# Side-chain swaps in an antibody Fv against Agarivorans thioredoxin

The target was thioredoxin from an unclassified Agarivorans: MSESLIVICPSCNAGNRLPQSRIGEQAKCGKCSEALFKGEPIDTDEAGFARHIGGELLVIVDFWAPWCGPCKSMAPAYEQVGKQFAHQAQFLKVNTEEQQALAQRYQIRSIPTLMCFKSGKLLGQQAGALPAQAMQQWIEQFV

The starting Fv, with chains H: and L: each numbered sequentially: VH: QVQLQQSGAELMKPGASVKISCKATGYDFKYSVTAWVKQRPGHGLEWIGEIIPFLGIINYNEKFKGKATFTADTSSNTAYMQLSSLTSEDSAVYYCARRRLSRPGLDYWGQGTTLTVSS VL: DIQMTQTTSSLSASLGDRVTISCRASQDIEGYLNWYQQKPDGTVKLLIYYASSLQSGVPSRFSGSGSGTDYSLTISNLEQEDIATYFCQQEYNLPETFGGGTKLEIK

A model of the two together, with the target as the first chain:
């Protein structure tokens, strides 16, 4: 593939142009030298969220909270599915205790809630905890 | 253990306003959802809306926008619904009910508050 | 708004019977369907959430089933305390909406 994409660094939010074949591989940010693909979901805040959803990759977001049992029970599945889609999407986590403005903006009324973005546009959302297989099926409709 | 205690019955005249309270005990009110439901004889149950204090979110059924106003006081674990510009159509039993943020279902309900609007 | 229809408004049965109450949604609600019991004194309790999950403290003679647009509440081995009105409710889209209710009486 000769096409390239802008990938947002999870550590410093800098944009990095990569060929499609490098997505999900061992690449480093040109600005801060940290890994672009860390193999796990990225904890983010409002600024990082805005930067990432505006990038060219598909972005999956888990809205969660530390006191939420079902959120914590889903976390292993979210990590597992994140690895399965590492070449196609970035996976974010938004802690609603810390990011109440984001939860309000996106009208979160239950947790966990998954959302899918591309190029700043919300493509879909799914309320409630999902096992890995259901989560994979849900994401596949957007890839 | 979980309980929602509502304020008592109200008799009101058309055009007035009324405020119904719903005091929560036995659970973490701030991190739960409180919903309000209207029941008139012959009209079943109508969801008025919900308040989510943790997130600062209020969702109204469009039918009740301008009629109902929700507030919450997390220091007293009490939700409030104000109904304005009362008419005979507002005569009903009103319930508050809890939903957990992480699970469907209104799993605990208040005892209901009867509102009668008559001239 | 998603309309919830319970075509049976009242139902008479004998103690020990198995009864089934139906609920239909005007669109696919993906299992976000709850069942409530309202006693004659006005007391409301959640029986079933998410189509088939039994609420804590509810007797196992209550069960829920269904998917898509069609859902059912089944009460096996009917008891005197089951005299009530039963409502379904969708929680898939706002506004949440209830069925019209099915009043259960015992002969």
């Amino acid at each position: 593939m000769s096409e390239s994409l802008i990938v947002i660094c999870p550590s410093c939010n800098a944009g990095n142009r990569l060929p499609q074949s490098r997505i999900g591989e061992q690449a480093k940010c040109g600005k801060c030298s940290e890994a672009l693909f860390k193999g796990e979901p990225i904890d983010t805040d409002e600024a990082g969220f805005a930067r990432h959803i505006g990038g060219e990759l598909l972005v999956i977001v888990d809205f969660w909270a530390p006191w939420c049992g079902p959120c914590k029970s889903m976390a292993p599945a979210y990590e597992q599915v994140g690895k399965q889609f590492a070449h196609q999407a970035q996976f974010l986590k938004v802690n609603t205790e810390e990011q109440q403005a984001l939860a309000q903006r996106y009208q979160i009324r239950s947790i966990p809630t998954l959302m899918c973005f591309k190029s700043g546009k919300l493509l879909g959302q799914q309320a409630g905890a999902l096992p890995a297989q259901a989560m994979q099926q849900w994401i596949e409709q957007f890839v | 253990q979980v309980q929602l205690q509502q304020s008592g019955a109200e008799l009101m005249k058309p055009g007035a306003s009324v405020k119904i309270s719903c005091k929560a005990t036995g659970y973490d009110f701030k991190y739960s959802v409180t919903a309000w439901v209207k029941q008139r004889p012959g009209h079943g149950l109508e969801w008025i809306g919900e308040i989510i204090p943790f997130l600062g979110i209020i969702n109204y059924n469009e039918k009740f926008k301008g009629k109902a106003t929700f507030t919450a006081d997390t220091s007293s674990n009490t939700a409030y619904m104000q109904l304005s510009s009362l008419t005979s159509e507002d005569s009903a039993v009103y319930y508050c009910a809890r939903r957990r943020l992480s699970r469907p279902g209104l799993d605990y309900w208040g005892q209901g508050t009867t509102l009668t609007v008559s001239s | 708004d998603i309309q919830m229809t319970q075509t049976t408004s009242s139902l008479s049965a004998s103690l020990g019977d198995r009864v089934t109450i139906s609920c239909r949604a005007s669109q696919d609600i993906e299992g976000y369907l709850n069942w409530y019991q309202q006693k004659p004194d006005g007391t409301v309790k959640l029986l079933i959430y998410y189509a088939s999950s039994l609420q804590s403290g509810v007797p196992s003679r209550f069960s829920g089933s269904g998917s898509g647009t069609d859902y059912s509440l089944t009460i096996s081995n009917l008891e005197q305390e089951d005299i009530a009105t039963y409502f379904c409710q969708q929680e898939y889209n706002l506004p949440e909406t209830f069925g019209g209710g099915t009043k259960l009486e015992i002969k």

All structures and binding effects here are model predictions, and experiments might show otherwise.

## Round 1: H:F54H and L:Y32M

H:Phe54 in CDR-H2 became histidine, and L:Tyr32 in CDR-L1 became methionine. The phenylalanine had rested against target Trp67, Thr96 and Glu97, with a backbone hydrogen bond to Gln100. The tyrosine had hydrogen-bonded to the backbone of target Ala127.

The pair ranked far worse than the starting design, which remained the reference. No reliable binding pose emerged. A smaller, more polar ring may have covered Trp67 poorly, but the two effects could not be separated.

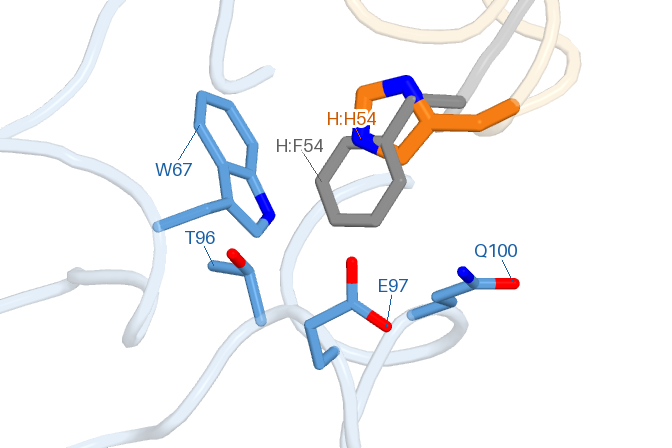
H:F54H overlaid on the reference pose, with the old side chain gray, the new one orange, and target Trp67, Thr96, Glu97 and Gln100 blue. Here and below, any dashes link polar atoms that lie close in one sampled model; the text counts only contacts that most of the models share.

## Round 2: H:F54N

Asparagine replaced the same phenylalanine beside target Trp67, Thr96 and Glu97. This single swap was computed to be strongly unfavorable, and the Fv could not be placed with confidence. With its neighbors unchanged, CDR-H2 probably depended on that large ring for nonpolar contact.

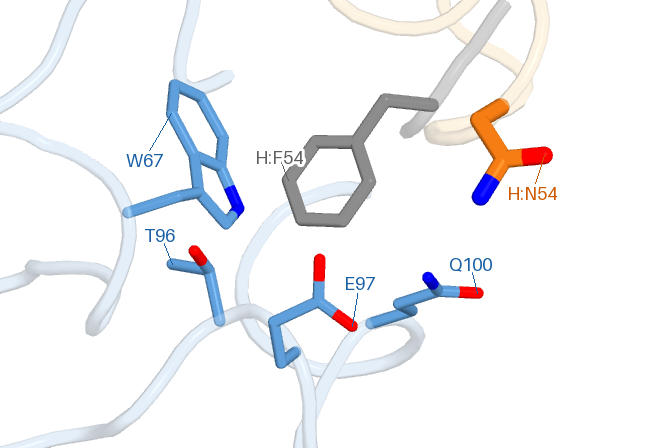
H:F54N overlaid on the reference pose beside target Trp67, Thr96, Glu97 and Gln100.

## Round 3: H:V33D and L:E30S

H:Val33 in CDR-H1, which grazed target Arg109, became aspartate. L:Glu30 in CDR-L1, just within reach of target Gln126, became serine.

The variant ranked far below the reference and had no dependable pose. Such faint original contacts did not explain the drop, although partly burying a charge in place of valine could have been costly.

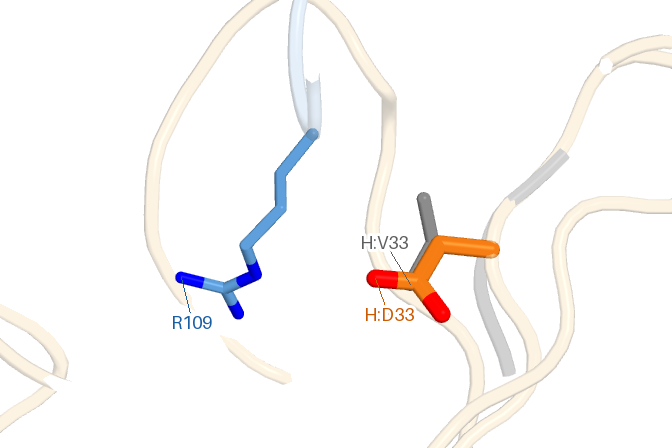
H:V33D beside target Arg109.

## Round 4: H:I52D, H:F54Y and H:L55N

Three CDR-H2 residues became more polar. H:Ile52 had leaned on target Arg109, H:Phe54 on the Trp67 patch, and H:Leu55 on target Ala103 and Ile108.

Together the swaps were computed to be highly unfavorable, leaving the pose uncertain. Losing two aliphatic contacts was a plausible cause, though this round isolated none of the changes.

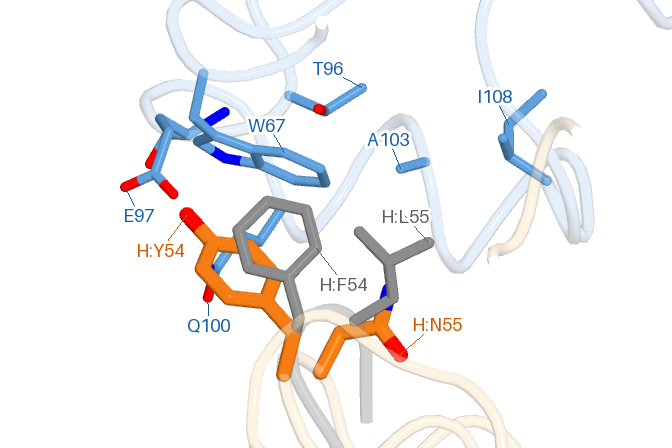
H:F54Y and H:L55N overlaid on the reference pose, with target Trp67, Thr96, Glu97, Gln100, Ala103 and Ile108.

## Round 5: L:Y32K

Lysine replaced the tyrosine that hydrogen-bonded to the backbone of target Ala127. The design ranked better and became the reference.

L:Lys32 made no persistent contact with the target, so the contacts offered no reason for the gain. The Ala127 bond was apparently dispensable.

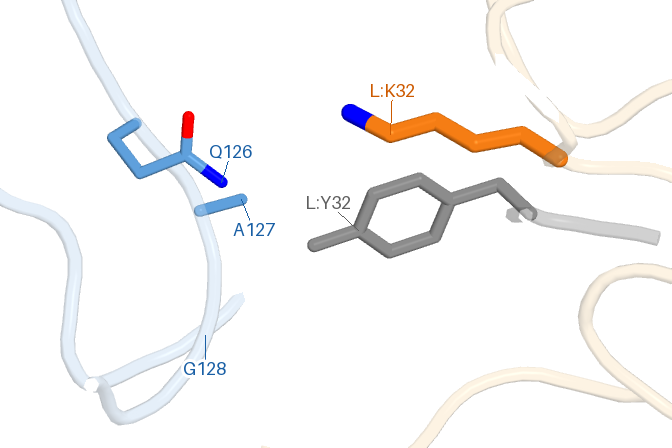
L:Y32K near target Gln126, Ala127 and Gly128.

## Round 6: H:F54Y

This swap added a hydroxyl to the ring lying against target Trp67, Thr96 and Glu97. It was computed to be favorable and was carried forward with L:Y32K.

H:Tyr54 kept that packing and the backbone bond to Gln100, while adding hydrogen bonds to Thr96 and the Glu97 backbone. These likely outweighed the loss of a bond from H:Tyr31 to Glu97. The result also pointed to the other two swaps as the trouble in round 4.

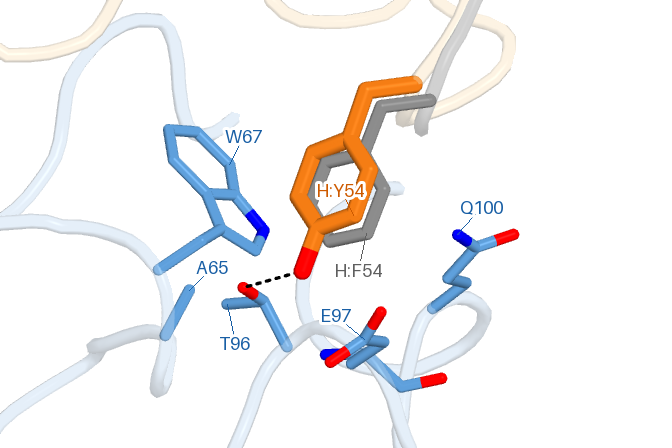
H:F54Y among target Ala65, Trp67, Thr96, Glu97 and Gln100.

## Round 7: H:Y54G and H:L101I

Glycine removed the tyrosine ring from the Trp67 patch, and isoleucine replaced H:Leu101 in CDR-H3. In the reference, that leucine touched target Trp67, Ser110 and Ile111 and shared a backbone-to-backbone hydrogen bond with Ile111.

This combination ranked much worse. Both positions kept their backbone bonds, and H:Ile101 still met Ser110 and Ile111, but neither covered Trp67. The pose shifted, and H:Leu55 lost its contacts with target Gln104 and Ile108. Uncovering the tryptophan at two positions may have loosened the fit.

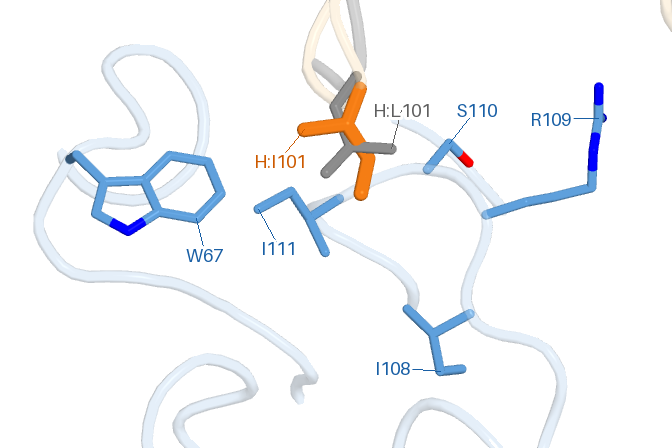
H:L101I with target Trp67, Ile108, Arg109, Ser110 and Ile111.

## Round 8: H:Y54S and H:L55F

Serine replaced H:Tyr54, which had contacted target Trp67, Thr96, Glu97 and Gln100. Phenylalanine replaced H:Leu55, which had touched target Ile108 and hydrogen-bonded through its backbone to Gln104.

The pair ranked better, and both swaps entered the reference. H:Ser54 only brushed Gln100, while H:Phe55 spread across Thr96, Ala103 and Ile108. H:Tyr31 gained packing against Glu97 and a hydrogen bond to Gln100, and the H:Gly56 backbone bonded to Gln104. H:Leu101 stopped packing against Ser110 and Ile111.

A ring at H:55 may have compensated for the one removed from H:54. That would explain why serine was tolerated here, whereas asparagine fared badly next to leucine.

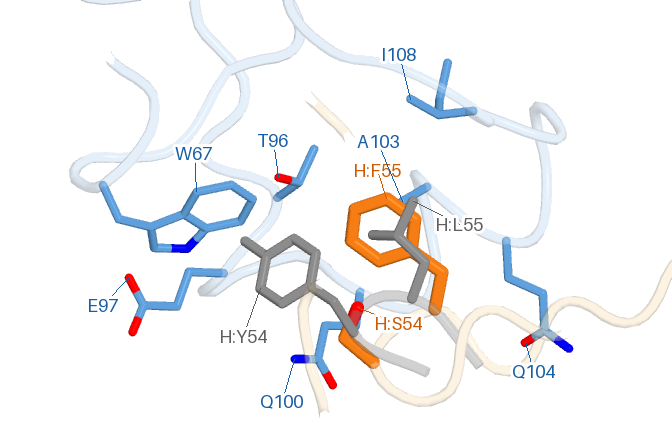
H:L55F and H:Y54S with target Trp67, Thr96, Glu97, Gln100, Ala103, Gln104 and Ile108.

## Round 9: H:E50L

H:Glu50 in CDR-H2, a salt-bridge partner of target Arg109, became leucine. The swap was computed to be very unfavorable, and no convincing complex was predicted. Leucine presumably left the arginine's positive charge less well compensated.

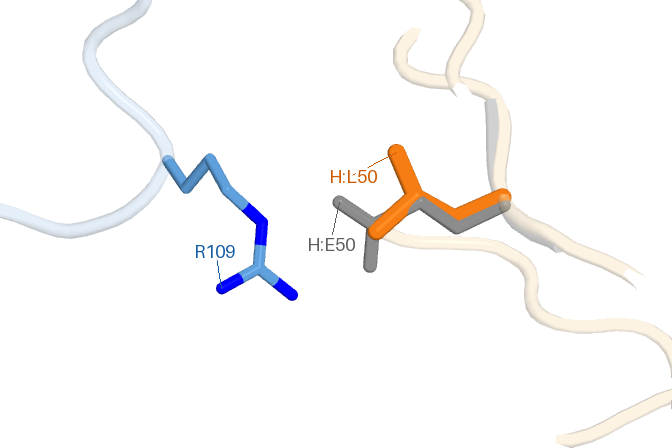
H:E50L overlaid on the reference pose next to target Arg109.

## Round 10: H:R99F

Phenylalanine replaced H:Arg99 in CDR-H3. That arginine had hydrogen-bonded to the backbone of target Arg109, despite bringing two positive charges close together.

The design ranked far worse, with no trustworthy pose. A phenyl ring cannot donate that hydrogen bond, and its loss, or the ring's different shape, likely cost more than removing the repulsion saved.

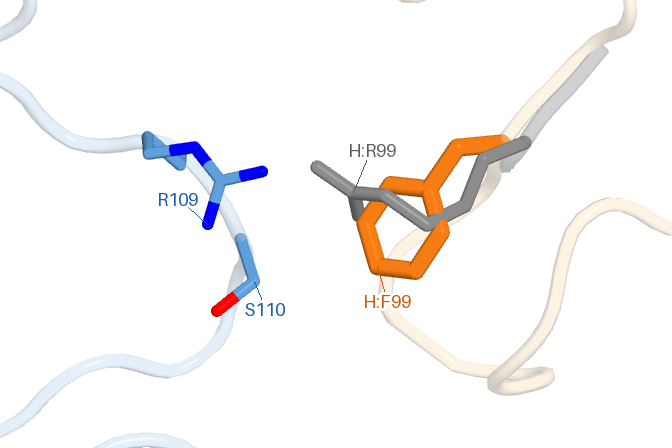
H:R99F overlaid on the reference pose by target Arg109 and Ser110.

## Round 11: H:E50V

Valine took the place of the H:Glu50 that paired with target Arg109. It ranked far behind the reference and gave no reliable pose. Two nonpolar residues of different size had now behaved alike, suggesting that the missing carboxylate was the problem.

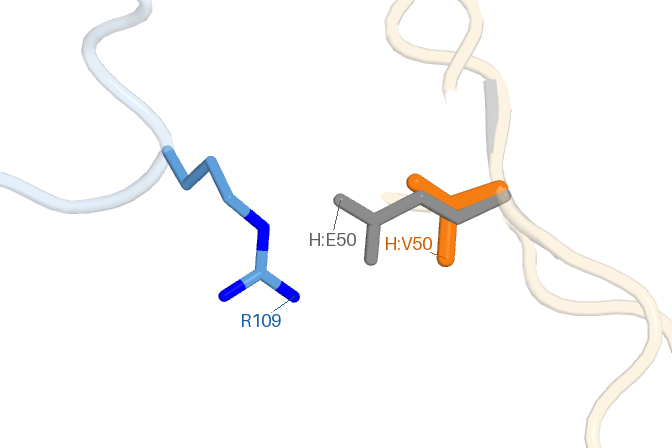
H:E50V overlaid on the reference pose next to target Arg109.

## Round 12: H:L101D

Aspartate replaced H:Leu101, which lay against target Trp67 and bonded to the Ile111 backbone. The computed effect was strongly unfavorable, and the binding geometry was unresolved. Aspartate could in principle keep a backbone bond, so the likelier cost was burying a charge against the tryptophan.

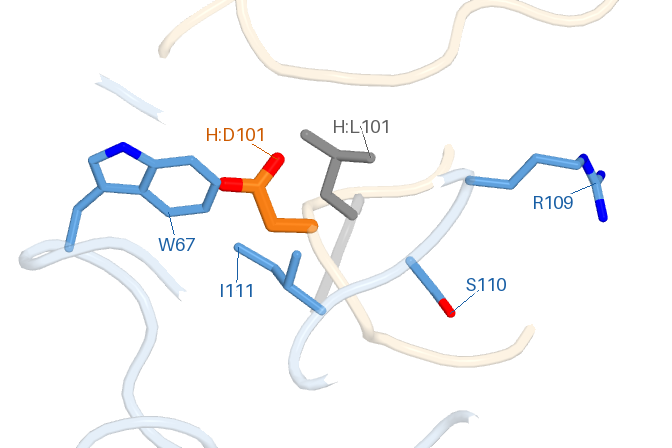
H:L101D overlaid on the reference pose with target Trp67, Arg109, Ser110 and Ile111.

## Round 13: H:Y31R, H:S54L and H:G56S

H:Tyr31 in CDR-H1, which touched target Trp67 and Glu97 and hydrogen-bonded to Gln100, became arginine. H:Ser54, at the edge of Gln100, became leucine. H:Gly56, whose backbone bonded to target Gln104, became serine.

The trio ranked better and became the reference. H:Arg31 stayed against Trp67 and formed a salt bridge with Glu97. H:Leu54 and H:Phe55 both packed against Gln100, and H:Ser56 retained the Gln104 bond. The charge pair and fuller packing probably helped, but no single swap could be credited.

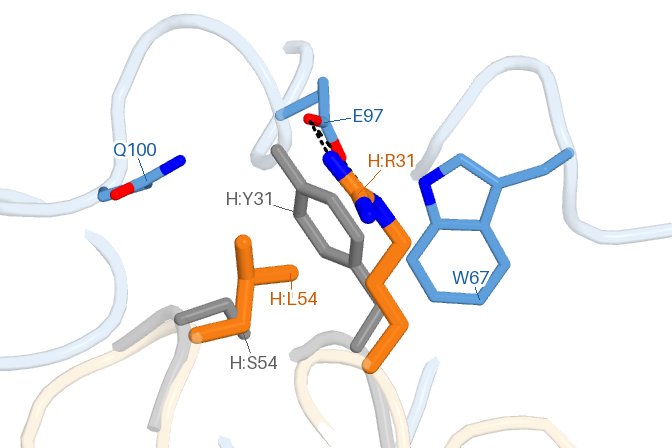
H:Y31R and H:S54L with target Trp67, Glu97 and Gln100.

## Round 14: L:L94G and L:E96D

In CDR-L3, glycine replaced L:Leu94, which flanked target Arg109, and aspartate replaced L:Glu96, which formed a salt bridge with it. The variant ranked about level with the reference, and neither swap was kept.

L:Asp96 preserved the salt bridge, while L:Gly94 scarcely reached the arginine. H:Leu101 regained packing against target Ser110 and Ile111, and L:Lys32 bonded to the target's Ala127 backbone. These gains may have offset the lost leucine contact.

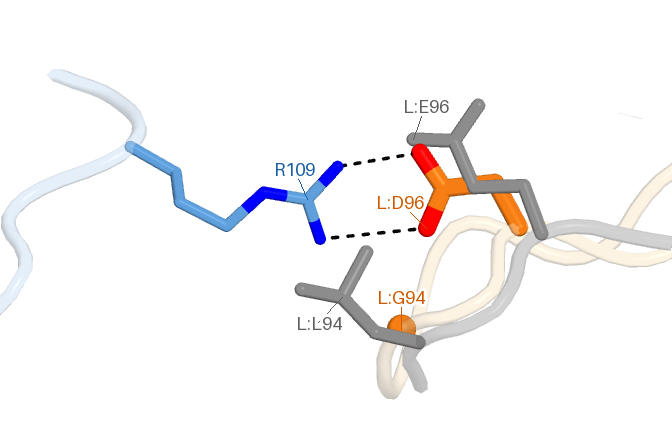
L:E96D and L:L94G around target Arg109.

## The resulting design and what the target wants

The best design came from round 13 and ranked far better than the start. It carried H:Y31R, H:F54L, H:L55F, H:G56S and L:Y32K, and its interface was predicted with confidence.

Final sequence: VH: QVQLQQSGAELMKPGASVKISCKATGYDFKRSVTAWVKQRPGHGLEWIGEIIPLFSIINYNEKFKGKATFTADTSSNTAYMQLSSLTSEDSAVYYCARRRLSRPGLDYWGQGTTLTVSS VL: DIQMTQTTSSLSASLGDRVTISCRASQDIEGKLNWYQQKPDGTVKLLIYYASSLQSGVPSRFSGSGSGTDYSLTISNLEQEDIATYFCQQEYNLPETFGGGTKLEIK

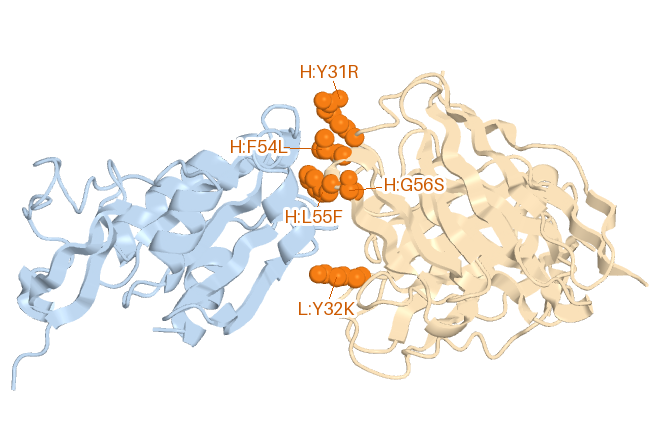
The final complex, with the target pale blue, the Fv pale orange and the side chains changed from the start as orange spheres.

The predictions favored acidic partners for target Arg109: glutamate at H:50 and an acid at L:96, where aspartate was tolerated alongside L:L94G. H:Ile52 and L:Leu94 flanked that arginine, and H:Arg99 held its backbone.

At target Trp67, they favored leucine at H:101, whose backbone also bonded to Ile111, and a large residue at H:31, where arginine could reach Glu97 too. Every improved design had an aromatic ring at H:54 or H:55. In the best, H:Phe55 covered target Thr96, Gln100, Ala103 and Ile108. Lysine was preferred to tyrosine at L:32 for reasons that stayed unclear.

The predictions argued against nonpolar residues at H:50, phenylalanine at H:99, aspartate at H:101, and a small residue at H:54 without a ring next door. Extra acids near Arg109, at H:33 or H:52, also appeared only in poorly ranked designs, though neither was tested alone.